Reshaping a nanobody against a TonB C-terminal domain

The target is a TonB C-terminal domain-containing protein from Acidihalobacter ferrooxydans, and the sequence used here may be just one domain of it. The site spans the face and edge of a group of strands, a neighbouring helix and several loops, including the chain's C-terminal tail.

Target sequence: MPGVIQQERAHRVAMYMREVDGILGHSLRIQRVQDEAAKMKEAGHPVPLSTGWCDAVAVVRYDGKVVGVRDTQCASQELESEMRRAIMNASPLPPPPLIDHKEAYVYVRLYAPVATPGVDGN

Starting nanobody: EVQLVESGGGLVQPGGSLRLSCTASGMIYGINLMGWYRQAPGNQRELAATISERGEPYYADSVKGRFTISRDKNTVYLQMNSLKPEDTAVYYCHLREVPYTEGAHDYWGQGTQVTVSS

Predicted complex (target, then binder):
């Protein structure tokens, strides 16, 4: 019985993290389009953004409010800044499961640029 | 408590190859990634490569195309090819776990020396 309950709890958390990854990927894609447009306007020509993997921990309150971003590790300082904004701008996230009046520490790993769902064939 | 045991370092000539390995033992309670950091004398420790539980790798630009990270459960490997003198460093195995109700925990190996010299 304890092993089955632990497996079900782990499954619920894994499904939540997949949902959050999708939401944050979308938020990051939007953020990067806006940032690229702003850089082009300022420079007068296209200026590419940094690319690469970015890891972070989103601190998500029981009601879904994002109250912090911790432990970032990204390919560049520019990408770290974009990731932090993307995570904060996605608040509120869906309420994290198995959290009662506390915070969840939600690991996030995204690659920039973010693939568009269903368009890239992946 | 997680412990990391590294092996595979040594002395090699430029253009040579080495393979590092690292095994994590102990209880791991959260989502985790494993990887390798390196530190040359007088420098800060820097990321070389990481790999997720799902096998998704990431490489620093300085090693991309020359190093390959792979993972089998709690053992991570770093295949280092086309080694250059600039790769000389102590290489540290790293494990980061993120328990859902706690922040990240980082674990480090003792380090293994890699020396690339003619």
């Amino acid at each position: 019985m304890p092993g089955v309950i632990q497996q079900e709890r782990a499954h619920r958390v894994a499904m939540y993290m997949r949902e959050v990854d999708g939401i944050l990927g979308h938020s990051l894609r939007i953020q990067r389009v806006q940032d690229e447009a702003a850089k082009m306007k300022e420079a007068g020509h296209p200026v590419p953004l940094s690319t690469g993997w970015c890891d972070a921990v989103a601190v998500v309150r029981y009601d879904g409010k994002v109250v912090g971003v911790r432990d970032t590790q990204c390919a560049s300082q520019e990408l770290e800044s974009e990731m932090r904004r993307a995570i904060m701008n996605a608040s509120p996230l869906p309420p994290p499961p198995l959290i009662d009046h506390k915070e969840a520490y939600v690991y996030v790993r995204l690659y920039a640029p973010v693939a568009t769902p269903g368009v890239d064939g992946n | 408590e997680v412990q990391l045991v590294e092996s595979g370092g040594g002395l090699v000539q430029p253009g040579g190859s080495l393979r590092l390995s690292c095994t994590a033992s102990g209880m791991i309670y959260g989502i985790n990634l494993m990887g390798w950091y390196r530190q040359a004398p007088g420098n800060q420790r820097e990321l070389a490569a990481t790999i997720s539980e799902r096998g998704e790798p990431y490489y620093a630009d300085s090693v991309k195309g020359r190093f390959t990270i792979s993972r089998d459960k709690n053992t991570v490997y770093l295949q280092m090819n086309s080694l250059k003198p600039e790769d000389t460093a102590v290489y540290y195995c790293h494990l980061r776990e993120v328990p859902y109700t706690e922040g990240a925990h980082d674990y480090w190996g003792q380090g293994t020396q890699v020396t690339v010299s003619s």

Residues are numbered sequentially along each chain, not by an antibody scheme. All structures and outcomes here are computed, so experiments could tell a different story. Each candidate is built from the reference, the best design so far, and compared with it. The starting nanobody is the initial reference, and it has no reliable placement on the target.

The first candidate makes the substitutions Y100D and E102D in the binder's CDR3, where neither old residue has contacts we can trust. It ranks worse and is dropped. Its placement is also uncertain, so there are no contacts to explain why.

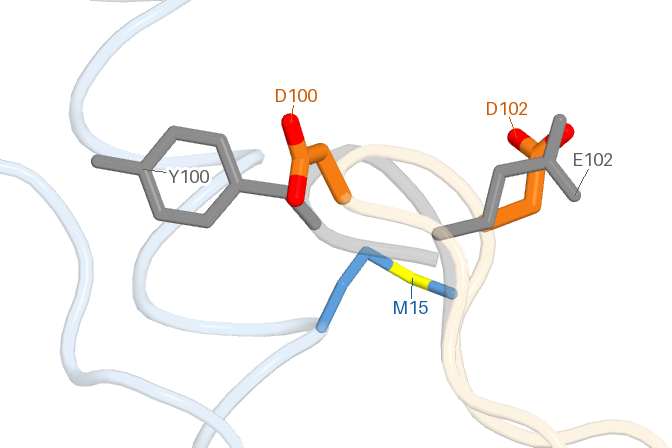
Y100D and E102D near target M15, with the old binder laid onto the new pose; in close-ups, old side chains are gray, new ones orange and target residues blue. Throughout, dashed lines are the polar contacts of just the one model drawn; the text follows the consensus of the predictions, so the two can differ.

Next come E56Y in CDR2 and P99S in CDR3, again at positions with no known partners. The modelled interface improves, and this becomes the reference. The nanobody now has a defined pose, with Y56 against target W53 and S99 grazing target Y105. Aromatic packing may help, as may a backbone freed from proline, but the two cannot be separated.

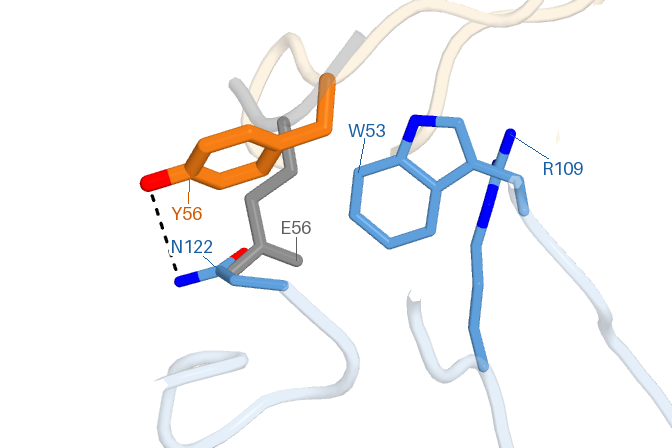
E56Y, with target W53, R109 and N122.

I31L alters a CDR1 residue resting on target Y107, while Y56P replaces the ring against target W53. The ranking is essentially unchanged, and the reference stays. L31 reaches target M17 as well as Y107. P56 still meets W53, and its backbone hydrogen-bonds to target R109. Binder S52 also meets R109, and binder R54 pairs with target D21. Extra contacts evidently need not add up to a better design.

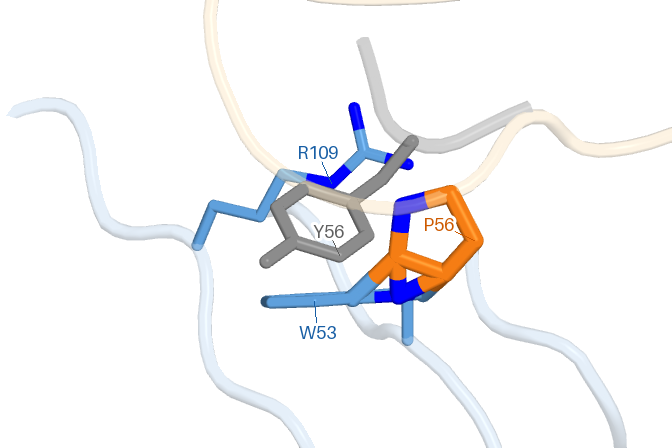
Y56P, with target W53 and R109 and the old binder laid onto the new pose.

Another candidate combines Y56Q, R96Y and Y100P. Binder Y56 lies on target W53 and binder R96 on target D71. Binder Y100 nestles among target V13, M17, I99 and A104, hydrogen-bonds to the backbone of P97, and pairs backbone to backbone with Y105. The modelled interface deteriorates sharply, leaving no dependable pose. Proline lacks both the aromatic ring and a backbone NH, making Y100P a plausible cause, though the other substitutions may contribute.

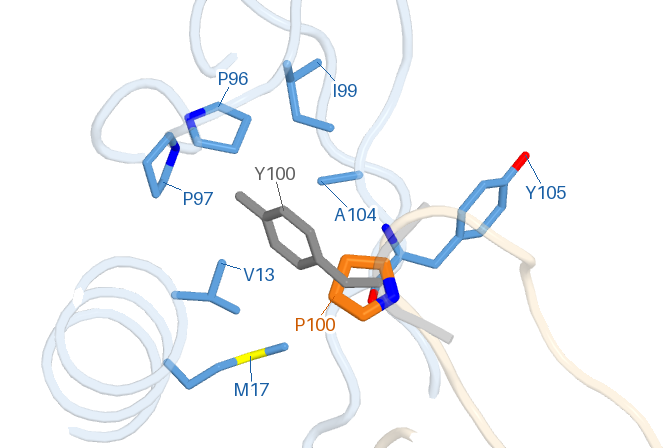
Y100P laid onto the earlier design's pose, with target V13, M17, P96, P97, I99, A104 and Y105.

T101W and G103V enlarge CDR3 residues at the fringe: T101 brushes target I99, E103 and Y105, and G103 brushes Y105. This pair ranks far worse, and the placement becomes uncertain. The loop may lack room for the bulk, or may need glycine's flexibility.

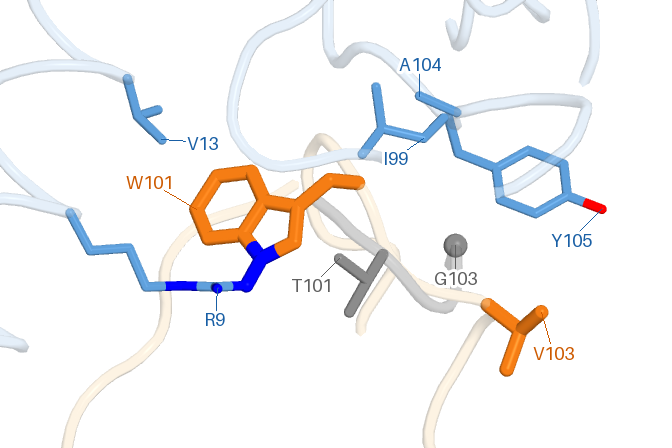
T101W and G103V, with target R9, V13, I99, A104 and Y105.

R54Q, Y56F and G103R change a CDR2 arginine with no consistent partner, the tyrosine on target W53 and the glycine beside target Y105. The result ranks much worse, with no trustworthy pose. Y56F removes only a hydroxyl, so suspicion falls more on losing the glycine or arginine.

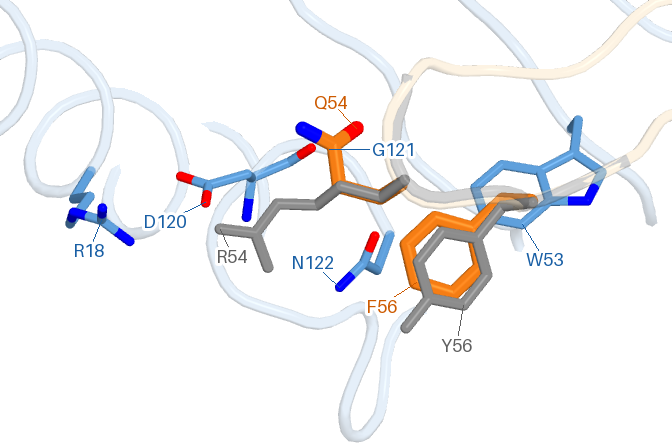
Y56F and R54Q laid onto the earlier design's pose, with target R18, W53, D120, G121 and N122.

R54K and R96K swap lysine for the unpartnered arginine and for the one against target D71. The modelled interface holds about level, and the reference is kept. K54 still has no regular partner, K96 only skims D71, and the backbone of binder Y56 gains a hydrogen bond to target R109. Retaining the positive charges may be enough in this pose.

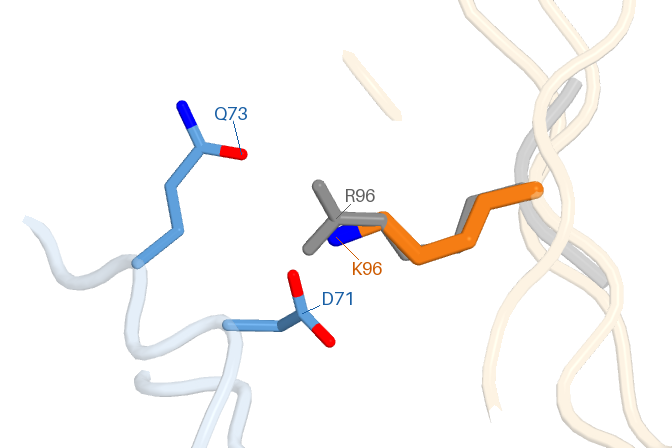
R96K, with target D71 and Q73.

With R54A and G103M, the unpartnered arginine shrinks and the glycine near target Y105 grows. The candidate ranks far worse and cannot be placed reliably. Valine, arginine and methionine at binder position 103 have now all accompanied large losses, which suggests the loop depends on glycine, although none is tested alone.

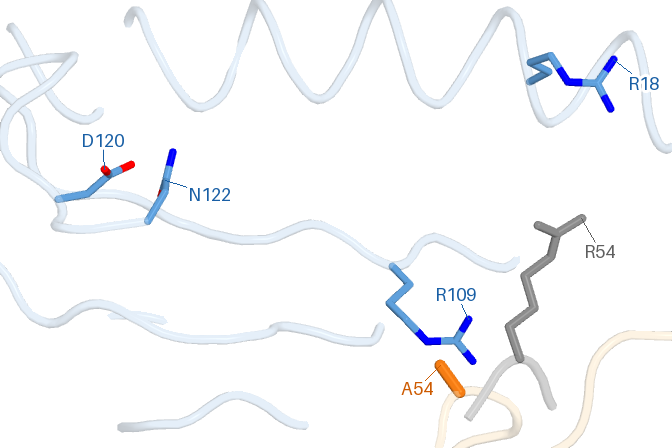
R54A, with target R18, R109, D120 and N122.

Y58R replaces a CDR2 tyrosine in light contact with target C74, and Y100H replaces the ring in the pocket by target V13 and M17. Here the modelled interface deteriorates, and the pose is no longer clear. Histidine is smaller and more polar than tyrosine, probably a poorer match for those greasy walls.

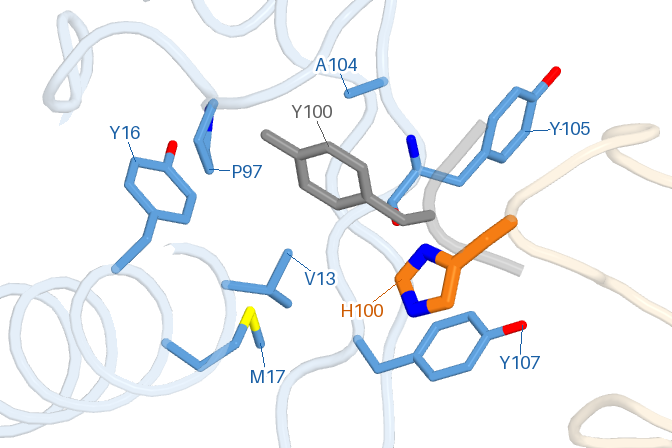
Y100H, with target V13, Y16, M17, P97, A104, Y105 and Y107.

The same tyrosines, beside target C74 and in the pocket, next become Y58H and Y100L. This version ranks far worse, again without a settled pose. Leucine is hydrophobic but not flat, so the pocket may need a broad ring. The substitution at 58 could also be responsible.

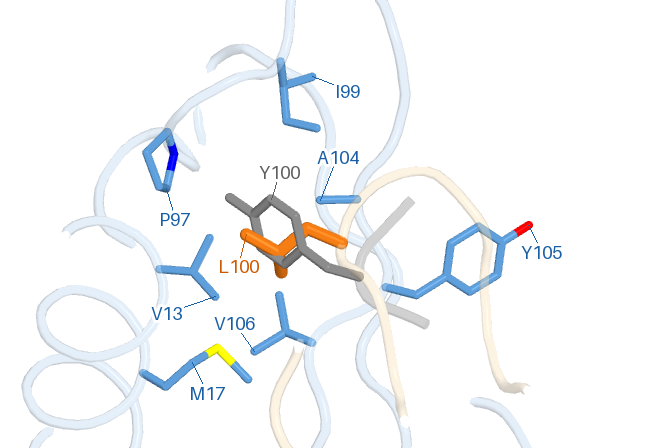
Y100L, with target V13, M17, P97, I99, A104, Y105 and V106.

R54G, Y56D and V98T alter the unpartnered arginine, the ring on target W53 and a CDR3 valine lying on target V57 and Y107. The combination ranks worse, and its placement is unreliable. Putting polar groups on these hydrophobic surfaces is a likely cost, and glycine may also loosen CDR2.

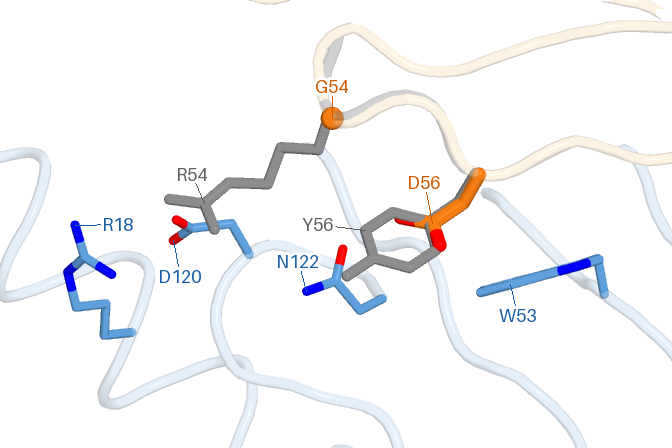
Y56D and R54G laid onto the earlier design's pose, with target R18, W53, D120 and N122.

I31M and L33R in CDR1 arrive with S52D in CDR2. Binder I31 rests on target Y107, L33 only grazes target D55, Q73, Y107 and R109, and S52 grazes R109. The modelled interface improves greatly, and all three substitutions enter the reference.

In a shifted pose, M31 spans target M17, Y107 and R109. R33 lies against target W53, forms a salt bridge with D55 and hydrogen-bonds to Q73 and Y107. Binder D52 and E53 both form salt bridges with target R109, and binder R96 gains one with D55. Binder Y58 settles on target G52, while Y56 leaves W53. Giving the target's charges opposite partners probably drives the gain, though no single substitution can take the credit.

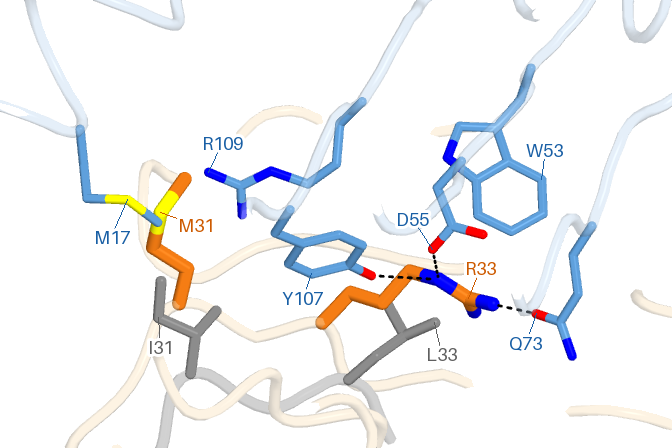
L33R and I31M, with target M17, W53, D55, Q73, Y107 and R109.

M31I, R33Q and Y58L then replace the methionine across target M17, Y107 and R109, the arginine paired with target D55, and the tyrosine on target G52 and W53. The candidate ranks far worse. The pose moves, and I31 no longer reaches R109. Q33 hydrogen-bonds to D55 and R109, and L58 meets target W53, C54, D55 and C74. The salt bridges from binder positions 33, 53 and 96 disappear, and the new contacts apparently cannot make up for them.

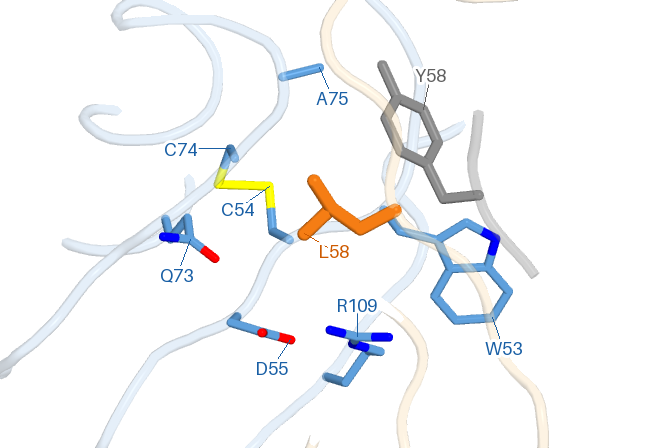
Y58L, with target W53, C54, D55, Q73, C74, A75 and R109.

R54Y removes a positive charge close to target R109. Alongside it, Y100F takes the hydroxyl off the ring that now sits among target V13, Y16, M17, P96 and A104 and bonds to the backbone of P97. The modelled interface deteriorates badly. Y54 packs against R109, and F100 stays in the pocket but loses M17 and the P97 hydrogen bond. As the pose shifts, binder M31, R33 and Y58 lose their packing on target R109, W53 and G52, respectively. That wider disturbance may outweigh any relief of charge repulsion.

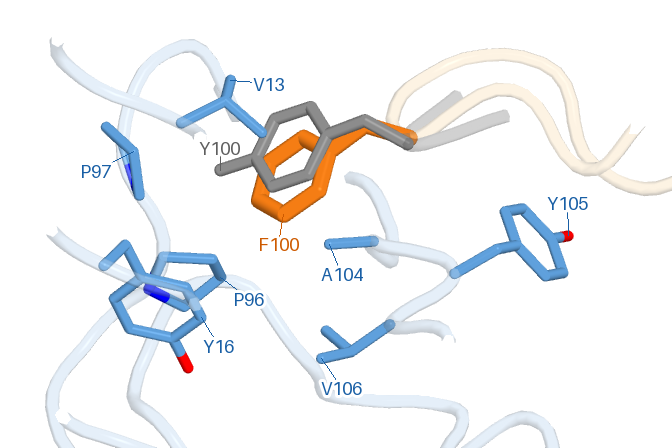
Y100F, with target V13, Y16, P96, P97, A104, Y105 and V106.

R54F and Y100G change the same arginine near target R109 and the same pocket tyrosine. This too ranks far worse, and no pose can be trusted. Glycine leaves nothing to fill the pocket, a likely reason, though the ring at 54 may add to the damage.

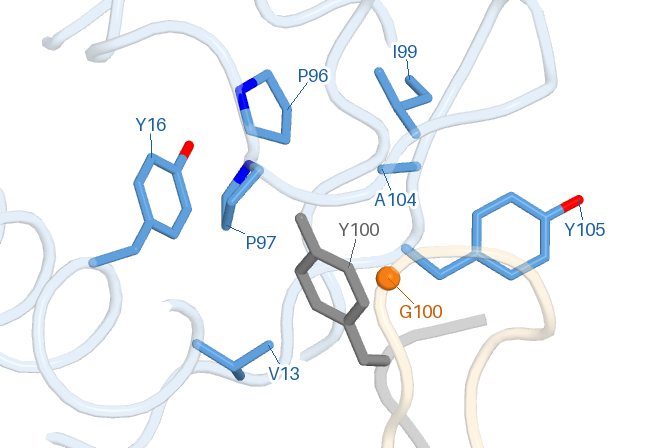
Y100G, with target V13, Y16, P96, P97, I99, A104 and Y105.

P57I, at a CDR2 position with no regular target contact, is paired with Y100F in the pocket. The candidate ranks better and takes over as the reference. I57 lightly touches target Y111, V119, D120 and G121. F100 packs among target V13, Y16, M17, P96, P97 and A104 and keeps the backbone pairing with Y105. The hydroxyl therefore looks dispensable, which points to R54Y as the likelier problem in the earlier Y100F candidate. Which substitution brings the present gain is unresolved.

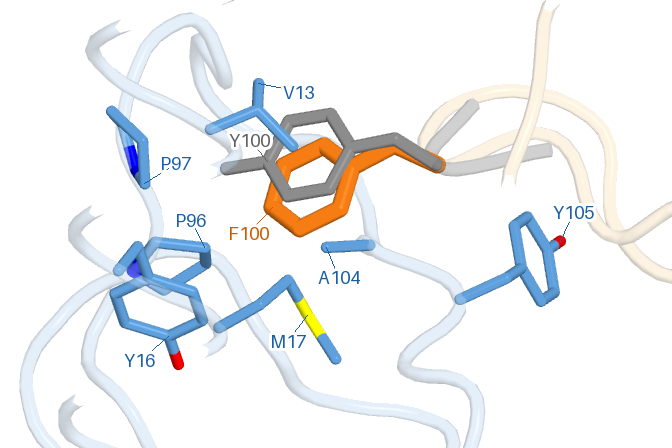
Y100F, with target V13, Y16, M17, P96, P97, A104 and Y105.

Y56I changes a ring that now lies on target Y111. R96N replaces an arginine that forms a salt bridge with target D55, hydrogen-bonds to the backbone of D71 and packs against D71, Q73 and Y107. The modelled interface deteriorates steeply. I56 meets target R109 instead, and N96 finds no lasting partner. With the pose displaced, binder R33 and L47 leave target W53, and binder R54 loses the salt bridge to target D21 that it makes in the reference. Asparagine is short and neutral, and probably cannot do the arginine's work.

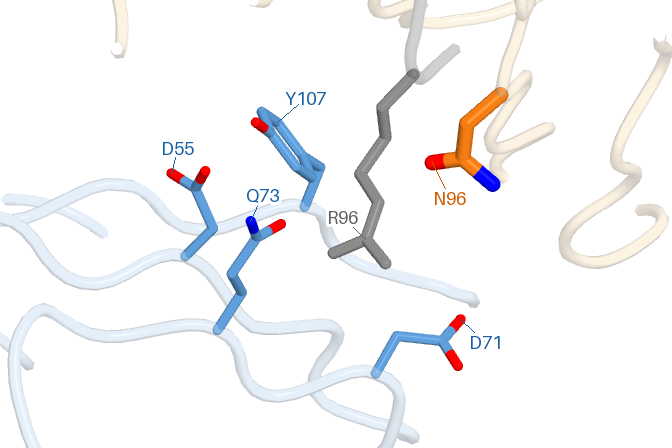
R96N, with target D55, D71, Q73 and Y107.

Y59W enlarges a CDR2 residue whose backbone hydrogen-bonds to target N122, and S99Y enlarges one that skims target Y105. The pair ranks worse. W59 has no consistent contact, and Y99 still only skims Y105. The added bulk seems to buy no packing, while a hydrogen bond is lost.

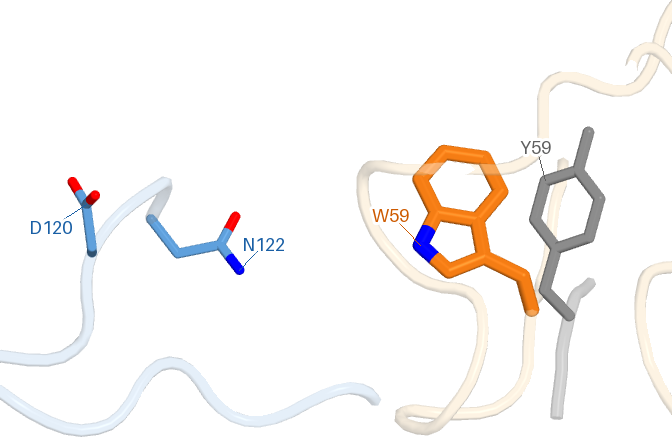
Y59W, with target D120 and N122.

The best design overall is the reference that took in P57I and Y100F, on top of E56Y, P99S, I31M, L33R and S52D. It ranks far better than the start, and its interface is predicted with confidence.

Final nanobody: EVQLVESGGGLVQPGGSLRLSCTASGMIYGMNRMGWYRQAPGNQRELAATIDERGYIYYADSVKGRFTISRDKNTVYLQMNSLKPEDTAVYYCHLREVSFTEGAHDYWGQGTQVTVSS

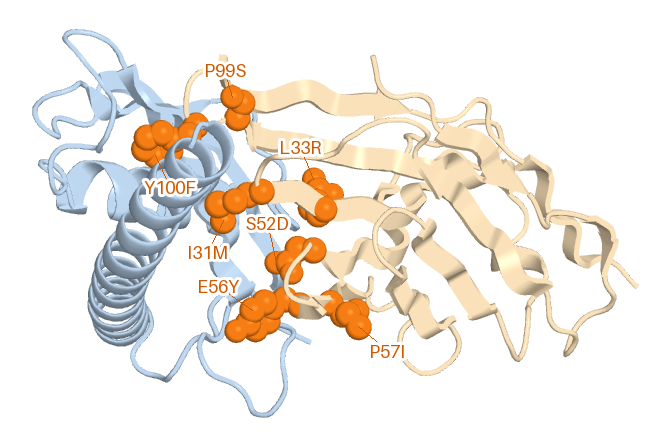
The whole final complex, with the target pale blue, the binder pale orange and side chains that differ from the start as orange spheres.

The predictions favor a binder that matches the charges on the target's strands. That means long, positive side chains at binder positions 33 and 96 to meet target D55, and acidic ones at 52 and 53 to meet target R109. Binder R54 pairs with target D21 despite sitting near R109, and framework Y37 hydrogen-bonds to target Q73.

They also favor a large aromatic ring, phenylalanine or tyrosine, at binder position 100, filling the pocket by target V13, Y16, M17 and A104 while its backbone pairs with Y105. Hydrophobic packing completes the interface: binder M31 and V98 on target Y107, L47 and Y58 on target W53, and Y56 on target Y111.

What to avoid is less certain, because substitutions always come in groups. Candidates rank worse when they put a small, polar or non-aromatic residue at binder position 100, remove the positive charge at 33, 54 or 96, replace G103, or add large rings at fringe positions such as 99 and 101.